# Single and combined swaps in a nanobody against a MoaD/ThiS family protein

## The target and its site

The target is a MoaD/ThiS family protein, one of the small sulfur carriers that share the ubiquitin-like fold; the chain used here may be one domain of it.

Target sequence: MLVRVLLFAACRRAVENKDSIVVEVPAELDNDGREYCTVETLRKRLPEVLQKLAAHSAVAVNLEYAEAWQRVYSQDEVALIPPVSGG

The binder is a nanobody, a single antibody domain that meets its target mainly through three loops, CDR1, CDR2 and CDR3.

Starting binder sequence: QVQLQESGGGLVQAGGSLRLSCAVSGSISSLKDFDWYRQAPGKQRELVASLDSDGDTSYADSVKGRFTITRDNAKNTVYLQMNSLKPEDTAVYYCHAFRIRRSIRGLAYNYWGQGTQVTVSS

Here is the predicted structure of the unmutated complex.
Amino acid sequence: MLVRVLLFAACRRAVENKDSIVVEVPAELDNDGREYCTVETLRKRLPEVLQKLAAHSAVAVNLEYAEAWQRVYSQDEVALIPPVSGG
Amino acid sequence: QVQLQESGGGLVQAGGSLRLSCAVSGSISSLKDFDWYRQAPGKQRELVASLDSDGDTSYADSVKGRFTITRDNAKNTVYLQMNSLKPEDTAVYYCHAFRIRRSIRGLAYNYWGQGTQVTVSS
């Protein structure tokens, strides 16, 4: 399945200032036959250039921060949000 | 105030081809990424093809090798060439673009066309 990931700040800069990337992820099926992936699986499929930043970045799904186990569907808006510099 | 208008849908026999068009109103230079989504009855809307400003493309496995997304900058139009159509491709197809806000809220302005119906008969 394809997932568009919106990129901001340091994550944008890491990919030549692209506003998003599209990531191909292995899909699972829910009880209704809809394809989804988990946030954890999505993180593992991010380009290598983003892996270190992603480890310290939040994933938002439909404008809400998401846990690793949370499901992501093809139509969801996904963003990778780097931390605010706190130290 | 960007307007997306799809056209080119219709009824086609399995194995046939269609080319969908998405006319973009306003400056196409202000939009960097274009997508095609589709939604079959009773199913979620799914991303089937994407094209970024660098010309890189991505396709869902279900359409790889059969569908091609292209952009004609002179005509402000994005195309989806659909070959070897299957009944499973029956859906409303939506053109999509987005503009990132520089807001810390992570907001994007999403722009959708009205959709064009593709029906593939067996």

Residues in both chains are numbered sequentially along the sequences shown, not by an antibody scheme. Every structure and every effect on binding described below is computed, read from a structure prediction model's scoring of the interface, and none is measured.

The site on the target mixes greasy and charged surface. Its strands offer L2, L6, V22, A79 and I81, with F8 and L63 in nearby loops. Around them sit the basic residues R4, R12, K18 and R34 and the acidic residues E16, D19, E24, E35 and E77. In the starting model, binder residues D52, D54 and D56 of CDR2 form salt bridges with the target's K18, while D33 and D35 of CDR1 do so with its R4. In CDR3, F98 lies against R4, L6 and S20, I100 against L6, F8 and D19, and L107 against L63.

Each variant below is compared with the template, the best design so far. A swap enters the template only if the variant is predicted to bind better.

## F98Y

F98 sits in CDR3, its ring against the target's R4, L6 and S20. The swap to tyrosine keeps the ring and adds a hydroxyl.

As for F98Y, the binder is predicted to end up binding far worse, and the template stays as it is. The model finds no reliable placement for the variant, so its contacts cannot be read. A likely reason is that the added polar group suits this partly greasy spot poorly.

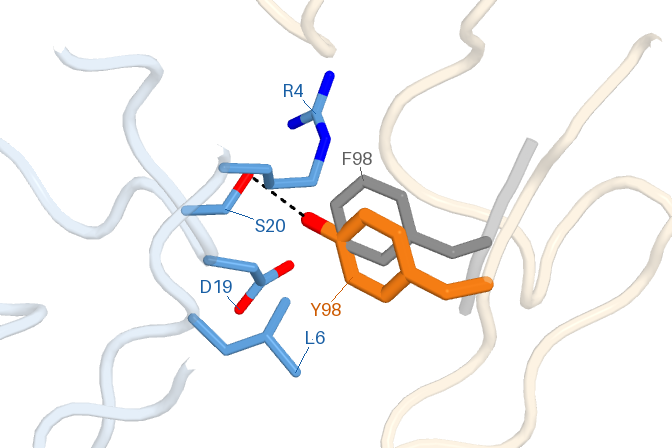
Close-up of F98Y, with the old side chain in gray, the new one in orange and the target's R4, L6, D19 and S20 in blue. These views use one predicted model apiece and draw its polar contacts as dashes; the text follows the consensus of the predictions, so the two can differ.

## R105L

R105, also in CDR3, has no steady contact with the target. The swap replaces a long, positively charged side chain with a shorter, greasy one.

Binding to the target under R105L is predicted to be preserved, at about the template's level, so the swap is not carried forward. L105 only grazes the target's L63, and the backbone of the binder's L107 gains a hydrogen bond to E77. With so little contact before or after, a small effect is unsurprising.

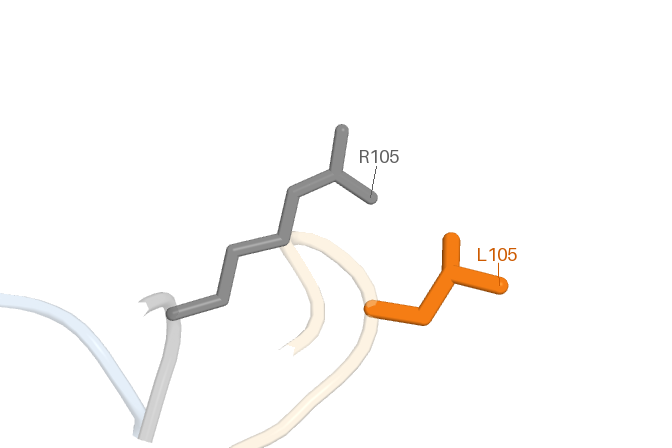
Close-up of R105L, with the old binder laid onto the new pose and no target residue close enough to be drawn.

## L107F

L107 lies near the end of CDR3 and rests on the target's L63. The swap to phenylalanine trades a branched aliphatic side chain for a larger aromatic ring.

L107F is likely, relative to the template, beneficial for binding the target, and it joins the template. In the model, F107 reaches L6, F8, A60, E77, A79 and I81 as well as L63. The larger greasy surface probably makes better use of this mostly apolar patch.

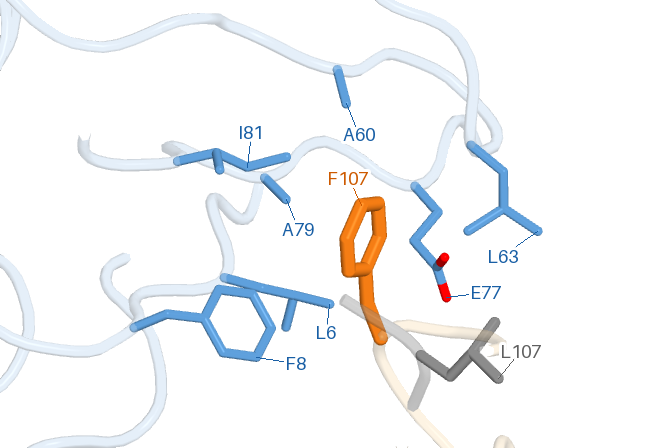
Close-up of L107F, with the target's L6, F8, A60, L63, E77, A79 and I81.

## D54I

D54 is in CDR2. It forms a salt bridge with the target's K18 and lies along that side chain, but it also sits near E16, which carries the same negative charge. The swap to isoleucine removes the charge and adds greasy bulk.

The D54I variant's affinity for the target is estimated to be far lower than that of the template, which is kept. No dependable pose emerges, so there are no new contacts to weigh. Loss of the salt bridge with K18 is a plausible contributor.

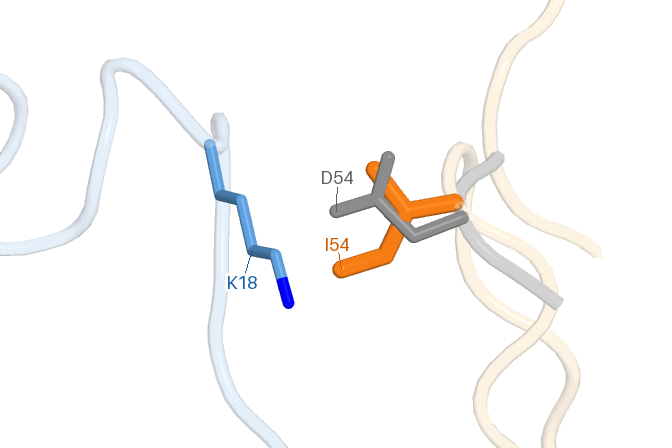
Close-up of D54I, with the variant laid onto the earlier design's pose and the target's K18 shown.

## K32W

K32, in CDR1, makes only a slight contact with the target's D19. The swap puts a large, neutral aromatic side chain in place of a flexible, positively charged one.

Predicted binding affinity following K32W turns out much lower, and the template is unchanged. Again the model does not settle on a trustworthy arrangement. Tryptophan cannot offer D19 an opposite charge, and its bulk may be hard to fit here.

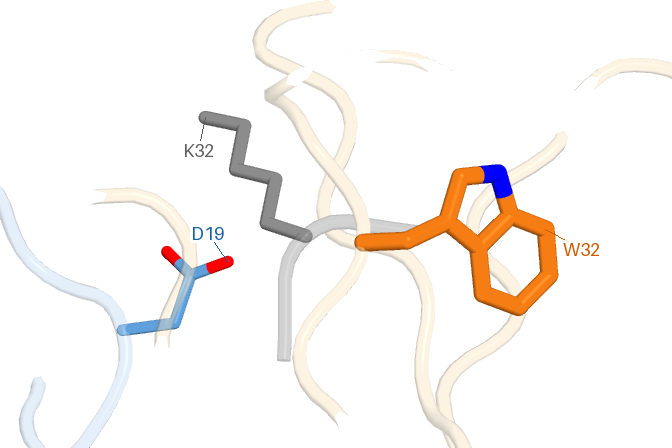
Close-up of K32W, with the variant laid onto the earlier design's pose and the target's D19 shown.

## D56E

D56, in CDR2, forms a salt bridge with the target's K18. Glutamate keeps the negative charge but is one carbon longer.

Binding to the target is what is examined for the D56E variant, and the predicted result is a large loss relative to the template, which stands. The pose is too uncertain to show what becomes of the salt bridge. Since the charge is retained, the extra length is the likelier problem.

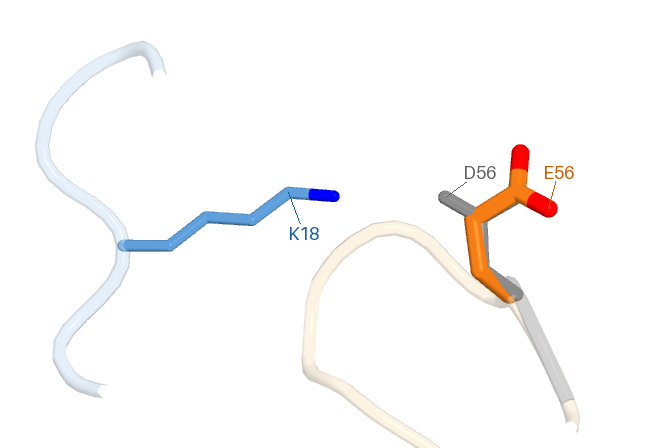
Close-up of D56E, with the variant laid onto the earlier design's pose and the target's K18 shown.

## D35L

D35, in CDR1, forms a salt bridge with the target's R4. The swap to leucine gives up that charge for a greasy side chain of moderate size.

As for D35L, the binder is predicted to end up binding better, and the swap is carried forward. L35 makes only light contact with R4. Elsewhere, the binder's Q44 no longer lies against Y73, and its E46 is no longer close to the like-charged E35 of the target. Relief of that repulsion may help, but the contacts do not really explain why losing a salt bridge pays.

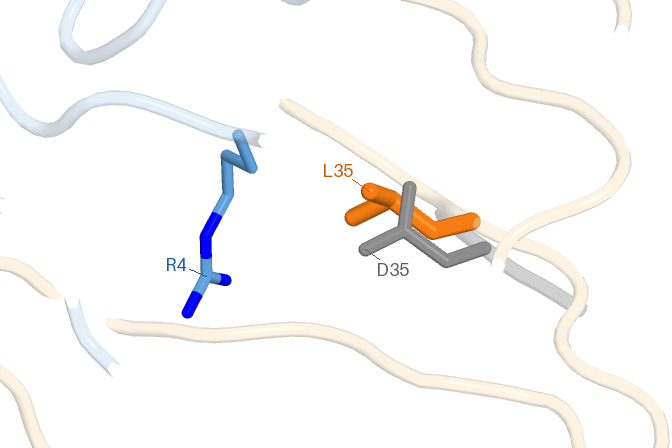
Close-up of D35L, with the target's R4.

## D54I on the D35L template

The same CDR2 swap now meets a template that carries F107 and L35. D54 still forms its salt bridge with the target's K18, lies along it, and sits near the like-charged E16.

Binding to the target under D54I is predicted to be improved this time, and I54 enters the template. It keeps its packing against K18 without the salt bridge, and the binder's K32 is no longer near the like-charged R12. Removing a negative charge from beside E16 may help. The contacts do not show why the same swap fails so badly in the earlier template, so its value appears to depend on the surrounding sequence.

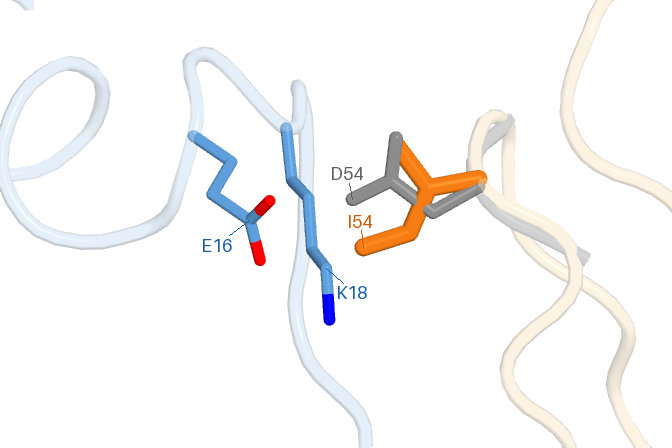
Close-up of D54I, with the target's E16 and K18.

## S58E + I104Q + R105P

Three swaps come together. S58, in CDR2, packs on the target's V22; I104, in CDR3, has no steady contact; and R105 beside it only grazes L63. They become a longer acidic residue, a polar amide and a rigid proline.

S58E + I104Q + R105P is likely, relative to the template, beneficial for binding the target, and all three swaps are kept. E58 still packs on V22, Q104 lightly touches F8, and P105 packs on F8. The binder's I100 gains contact with R12, while F107 gives up F8, A60 and A79, and D33 comes near the like-charged D19. The new greasy contact of P105 with F8 may contribute, but this variant cannot divide the gain among its swaps.

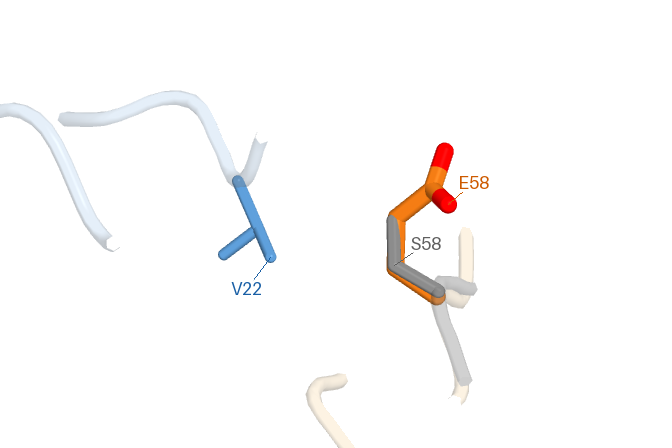
Close-up of S58E, with the target's V22.

## D52Y + S53V + I100T

D52, in CDR2, packs on the target's K18 and forms a salt bridge with it, while its neighbor S53 only brushes K18. I100, in CDR3, packs on F8, R12 and D19. The swaps bring in an aromatic phenol, a small greasy residue and a smaller, more polar one.

The affinity of the D52Y + S53V + I100T variant for the target is estimated to be far lower than that of the template, which is retained. Y52 packs on K18 and I21 and its side chain hydrogen-bonds to the backbone of V22, but the salt bridge is gone. V53 has no steady contact, and T100 keeps only F8. The binder's I54 now packs on E16, D56 sits near that like-charged residue, and K32 sits near R12. Lost charge pairing and lost greasy contact may both matter; their shares cannot be separated.

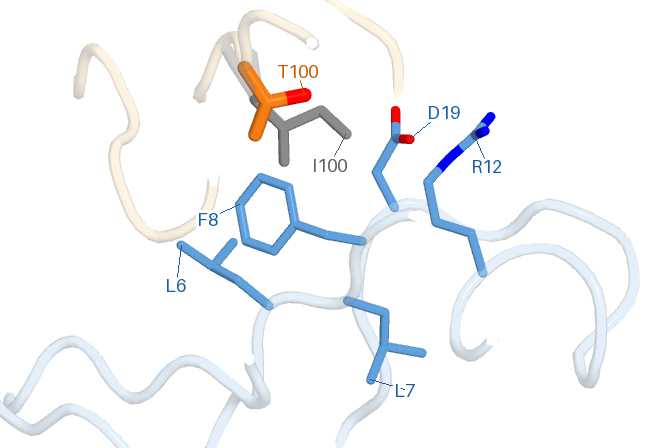
Close-up of I100T, with the target's L6, L7, F8, R12 and D19.

## F98N

In the current template, F98 packs on the target's R4, L6, D19 and S20. The swap to asparagine replaces its ring with a small polar amide.

Predicted binding affinity following F98N turns out lower, so F98 remains. N98 hydrogen-bonds to R4 and packs on it, but loses L6, D19 and S20. Gains elsewhere, including a hydrogen bond from the binder's N110 to R4 and packing of I100 on L6, do not make up the difference. The small amide probably cannot replace the greasy surface of the ring.

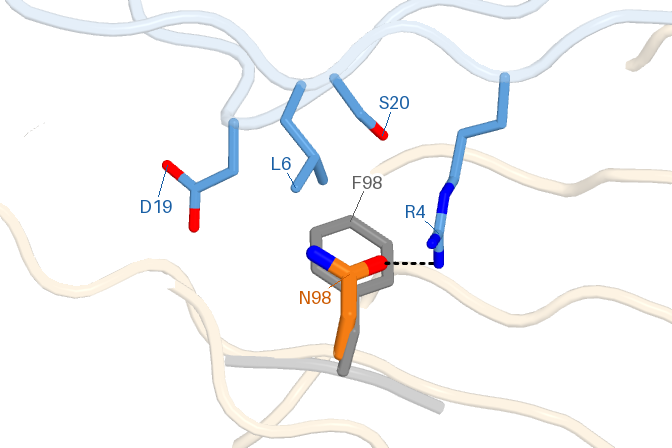
Close-up of F98N, with the target's R4, L6, D19 and S20.

## S53G

S53, in CDR2, barely reaches the target's K18. Glycine removes its side chain altogether.

Binding to the target is what is examined for the S53G variant, and the predicted result is near parity with the template, which is left as it is. G53 makes no steady contact. The binder's K32 gains a salt bridge with D19 but comes near R12, and the backbone of R45 loses its hydrogen bond to Q75. The serine probably contributes little.

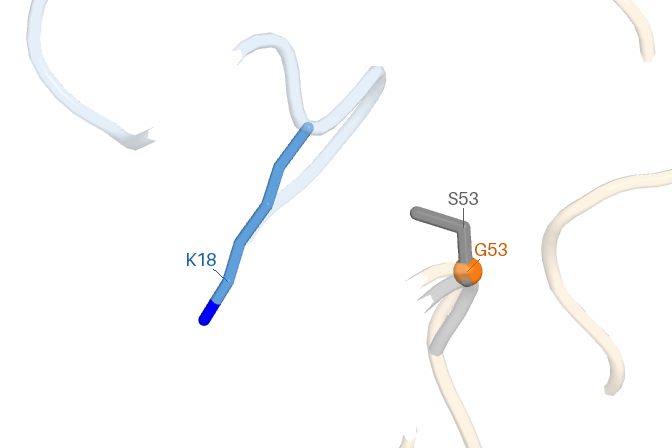
Close-up of S53G, with the target's K18.

## P105L

P105 packs on the target's F8 from CDR3. The swap to leucine keeps a greasy side chain but gives up proline's rigidity.

As for P105L, the binder is predicted to end up binding worse, and P105 stays. L105 leaves F8 and only skims L63. The binder's F107 regains F8, A60 and E77, while I100 loses R12. The result favors proline over leucine here, perhaps because a stiffer loop holds its contacts better.

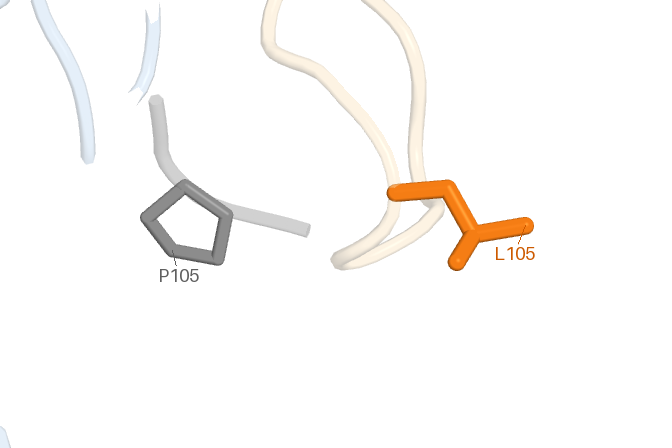
Close-up of P105L, with the old binder laid onto the new pose and no target residue close enough to be drawn.

## F98W

F98 again packs on the target's R4, L6, D19 and S20. Tryptophan is also aromatic, but larger.

Binding to the target under F98W is predicted to be severely impaired, and the template does not change. W98 touches the same four residues. The binder's I100 loses R12, and D33 is no longer near the like-charged D19. These contacts do not account for so large a drop, though the bigger ring may fit poorly.

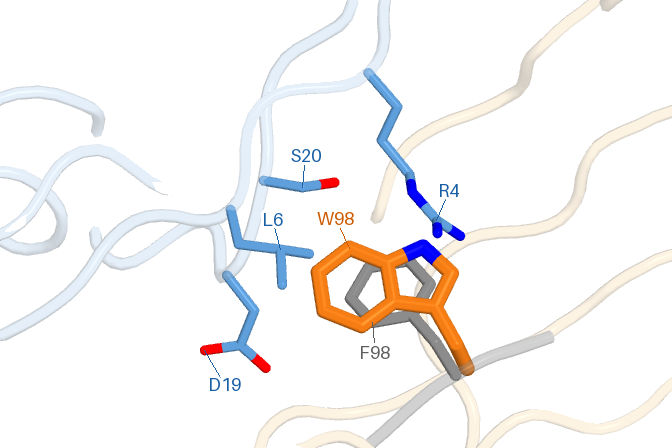
Close-up of F98W, with the target's R4, L6, D19 and S20.

## D52I

D52 packs on the target's K18 and forms a salt bridge with it. Isoleucine offers greasy surface without charge.

D52I is likely, relative to the template, detrimental to binding the target, and D52 is kept. I52 packs on K18 and V22, but the salt bridge disappears. The binder's I54 loses K18 and I100 trades R12 for L6, while S50 gains V22. The lost charge pairing is the simplest explanation.

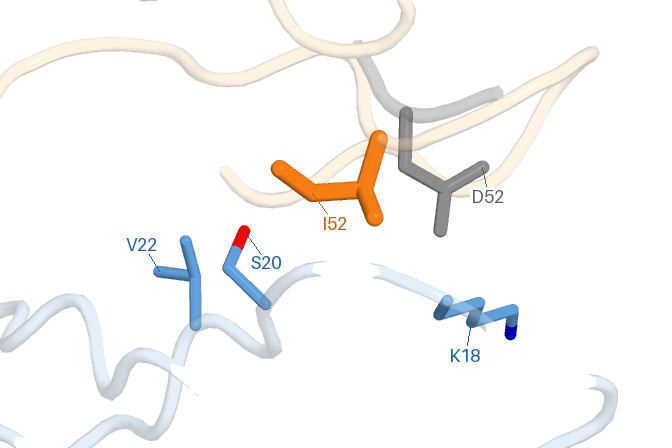
Close-up of D52I, with the target's K18, S20 and V22.

## F98A + R101G + P105L

Three CDR3 swaps come together. F98 packs on the target's R4, L6, D19 and S20, R101 lightly touches F8, and P105 packs on F8. The first two side chains are cut to a methyl group and to nothing, and the third becomes leucine.

The affinity of the F98A + R101G + P105L variant for the target is estimated to be far lower than that of the template, which holds. The modelled pose is too unsure to yield contacts. Losing the ring at position 98 probably hurts, but the variant does not isolate it.

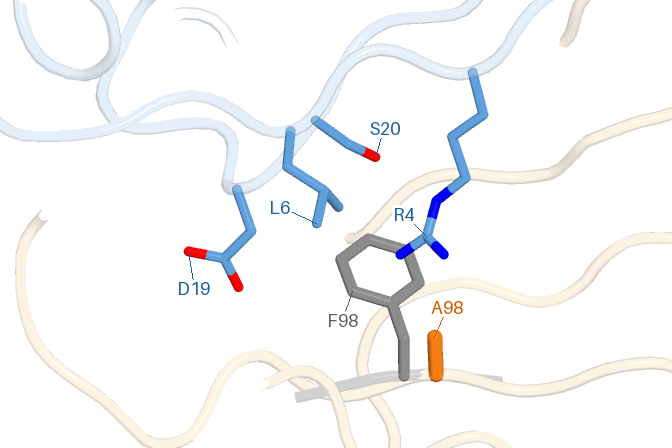
Close-up of F98A, with the target's R4, L6, D19 and S20.

## S50I

S50, in CDR2, just touches the target's V22. Isoleucine adds greasy bulk beside a greasy partner.

Predicted binding affinity following S50I turns out lower, and serine is retained. I50 does pack on V22, while the binder's R45 loses its backbone hydrogen bond to Q75. That bond is also lost in S53G at little cost, so it is a weak explanation. Crowding by the larger side chain is possible, but the contacts do not show it.

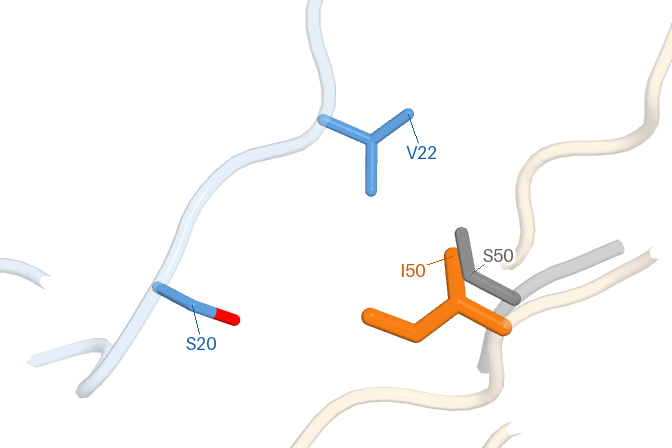
Close-up of S50I, with the target's S20 and V22.

## F107Y

F107 in the current template packs on the target's L63. Tyrosine adds a hydroxyl to the same ring.

Binding to the target is what is examined for the F107Y variant, and the predicted result is rough parity with the template, which keeps F107. Y107 still packs on L63, and the backbone hydrogen bond from the binder's R45 to Q75 is again lost. The shared aromatic ring probably explains the similarity.

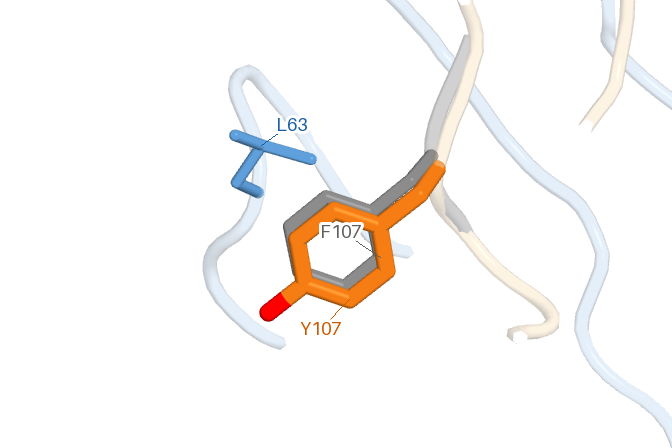
Close-up of F107Y, with the target's L63.

## D52S + D56T + G106S

D52 and D56, in CDR2, both form salt bridges with the target's K18. G106, in CDR3, lightly touches F8, L63, E77, A79 and I81. The swaps replace two acids with small neutral residues and give the glycine a side chain.

As for D52S + D56T + G106S, the binder is predicted to end up binding far worse, and the template is unchanged. No reliable pose is available to show new contacts. Removing both negative charges facing K18 is a likely cause, although G106S could also contribute.

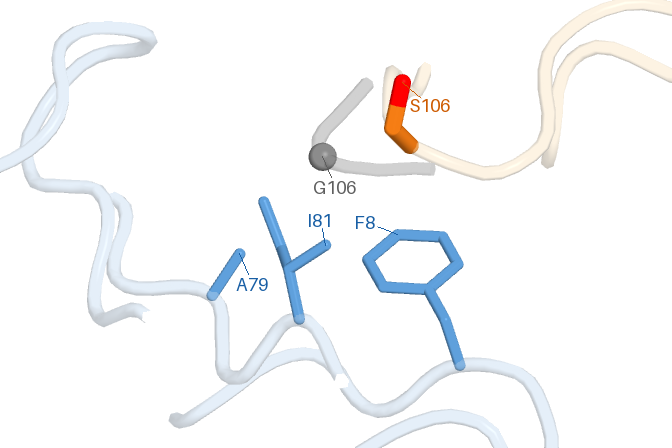
Close-up of G106S, with the target's F8, A79 and I81.

## The overall best design

The best design overall is the template carrying L107F, D35L, D54I and S58E + I104Q + R105P. It is predicted to bind far better than the starting binder.

Final binder sequence: QVQLQESGGGLVQAGGSLRLSCAVSGSISSLKDFLWYRQAPGKQRELVASLDSIGDTEYADSVKGRFTITRDNAKNTVYLQMNSLKPEDTAVYYCHAFRIRRSQPGFAYNYWGQGTQVTVSS

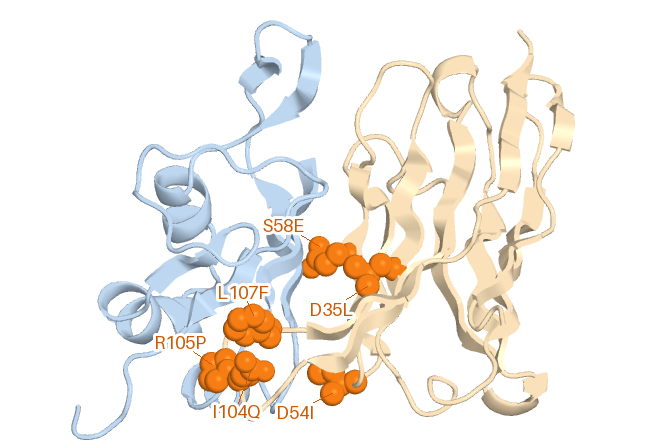
The whole final complex, with the target in pale blue, the binder in pale orange and the side chains that differ from the start as orange spheres.

## What this target wants from a binder

The predictions favor a binder that pairs acids with the target's K18 and lays greasy side chains along its L6, F8 and L63.

In CDR2, position 52 needs a negative charge: isoleucine there is predicted to be worse, and the combinations that remove the aspartate do badly too. Position 56 favors aspartate, since even glutamate fails, though the loss with threonine comes in a combination. Position 54 can be greasy, but only in the later template. Position 50 favors small serine over isoleucine, and position 53 tolerates glycine.

In CDR3, position 98 wants phenylalanine itself: tyrosine, tryptophan and asparagine are all predicted to be worse, and alanine appears only in a failed combination. Position 107 wants an aromatic ring, with phenylalanine and tyrosine about equal. Position 105 favors proline over leucine in the later template. Isoleucine at 100 makes useful-looking contacts, but its replacement is never tested alone.

In CDR1, leucine is favored over aspartate at 35, and tryptophan is best avoided at 32. The separate merits of E58 and Q104 remain open.

Two broader cautions follow. More contact is not always better, as S50I and F98W show, and a swap's value can change with its template, as D54I shows.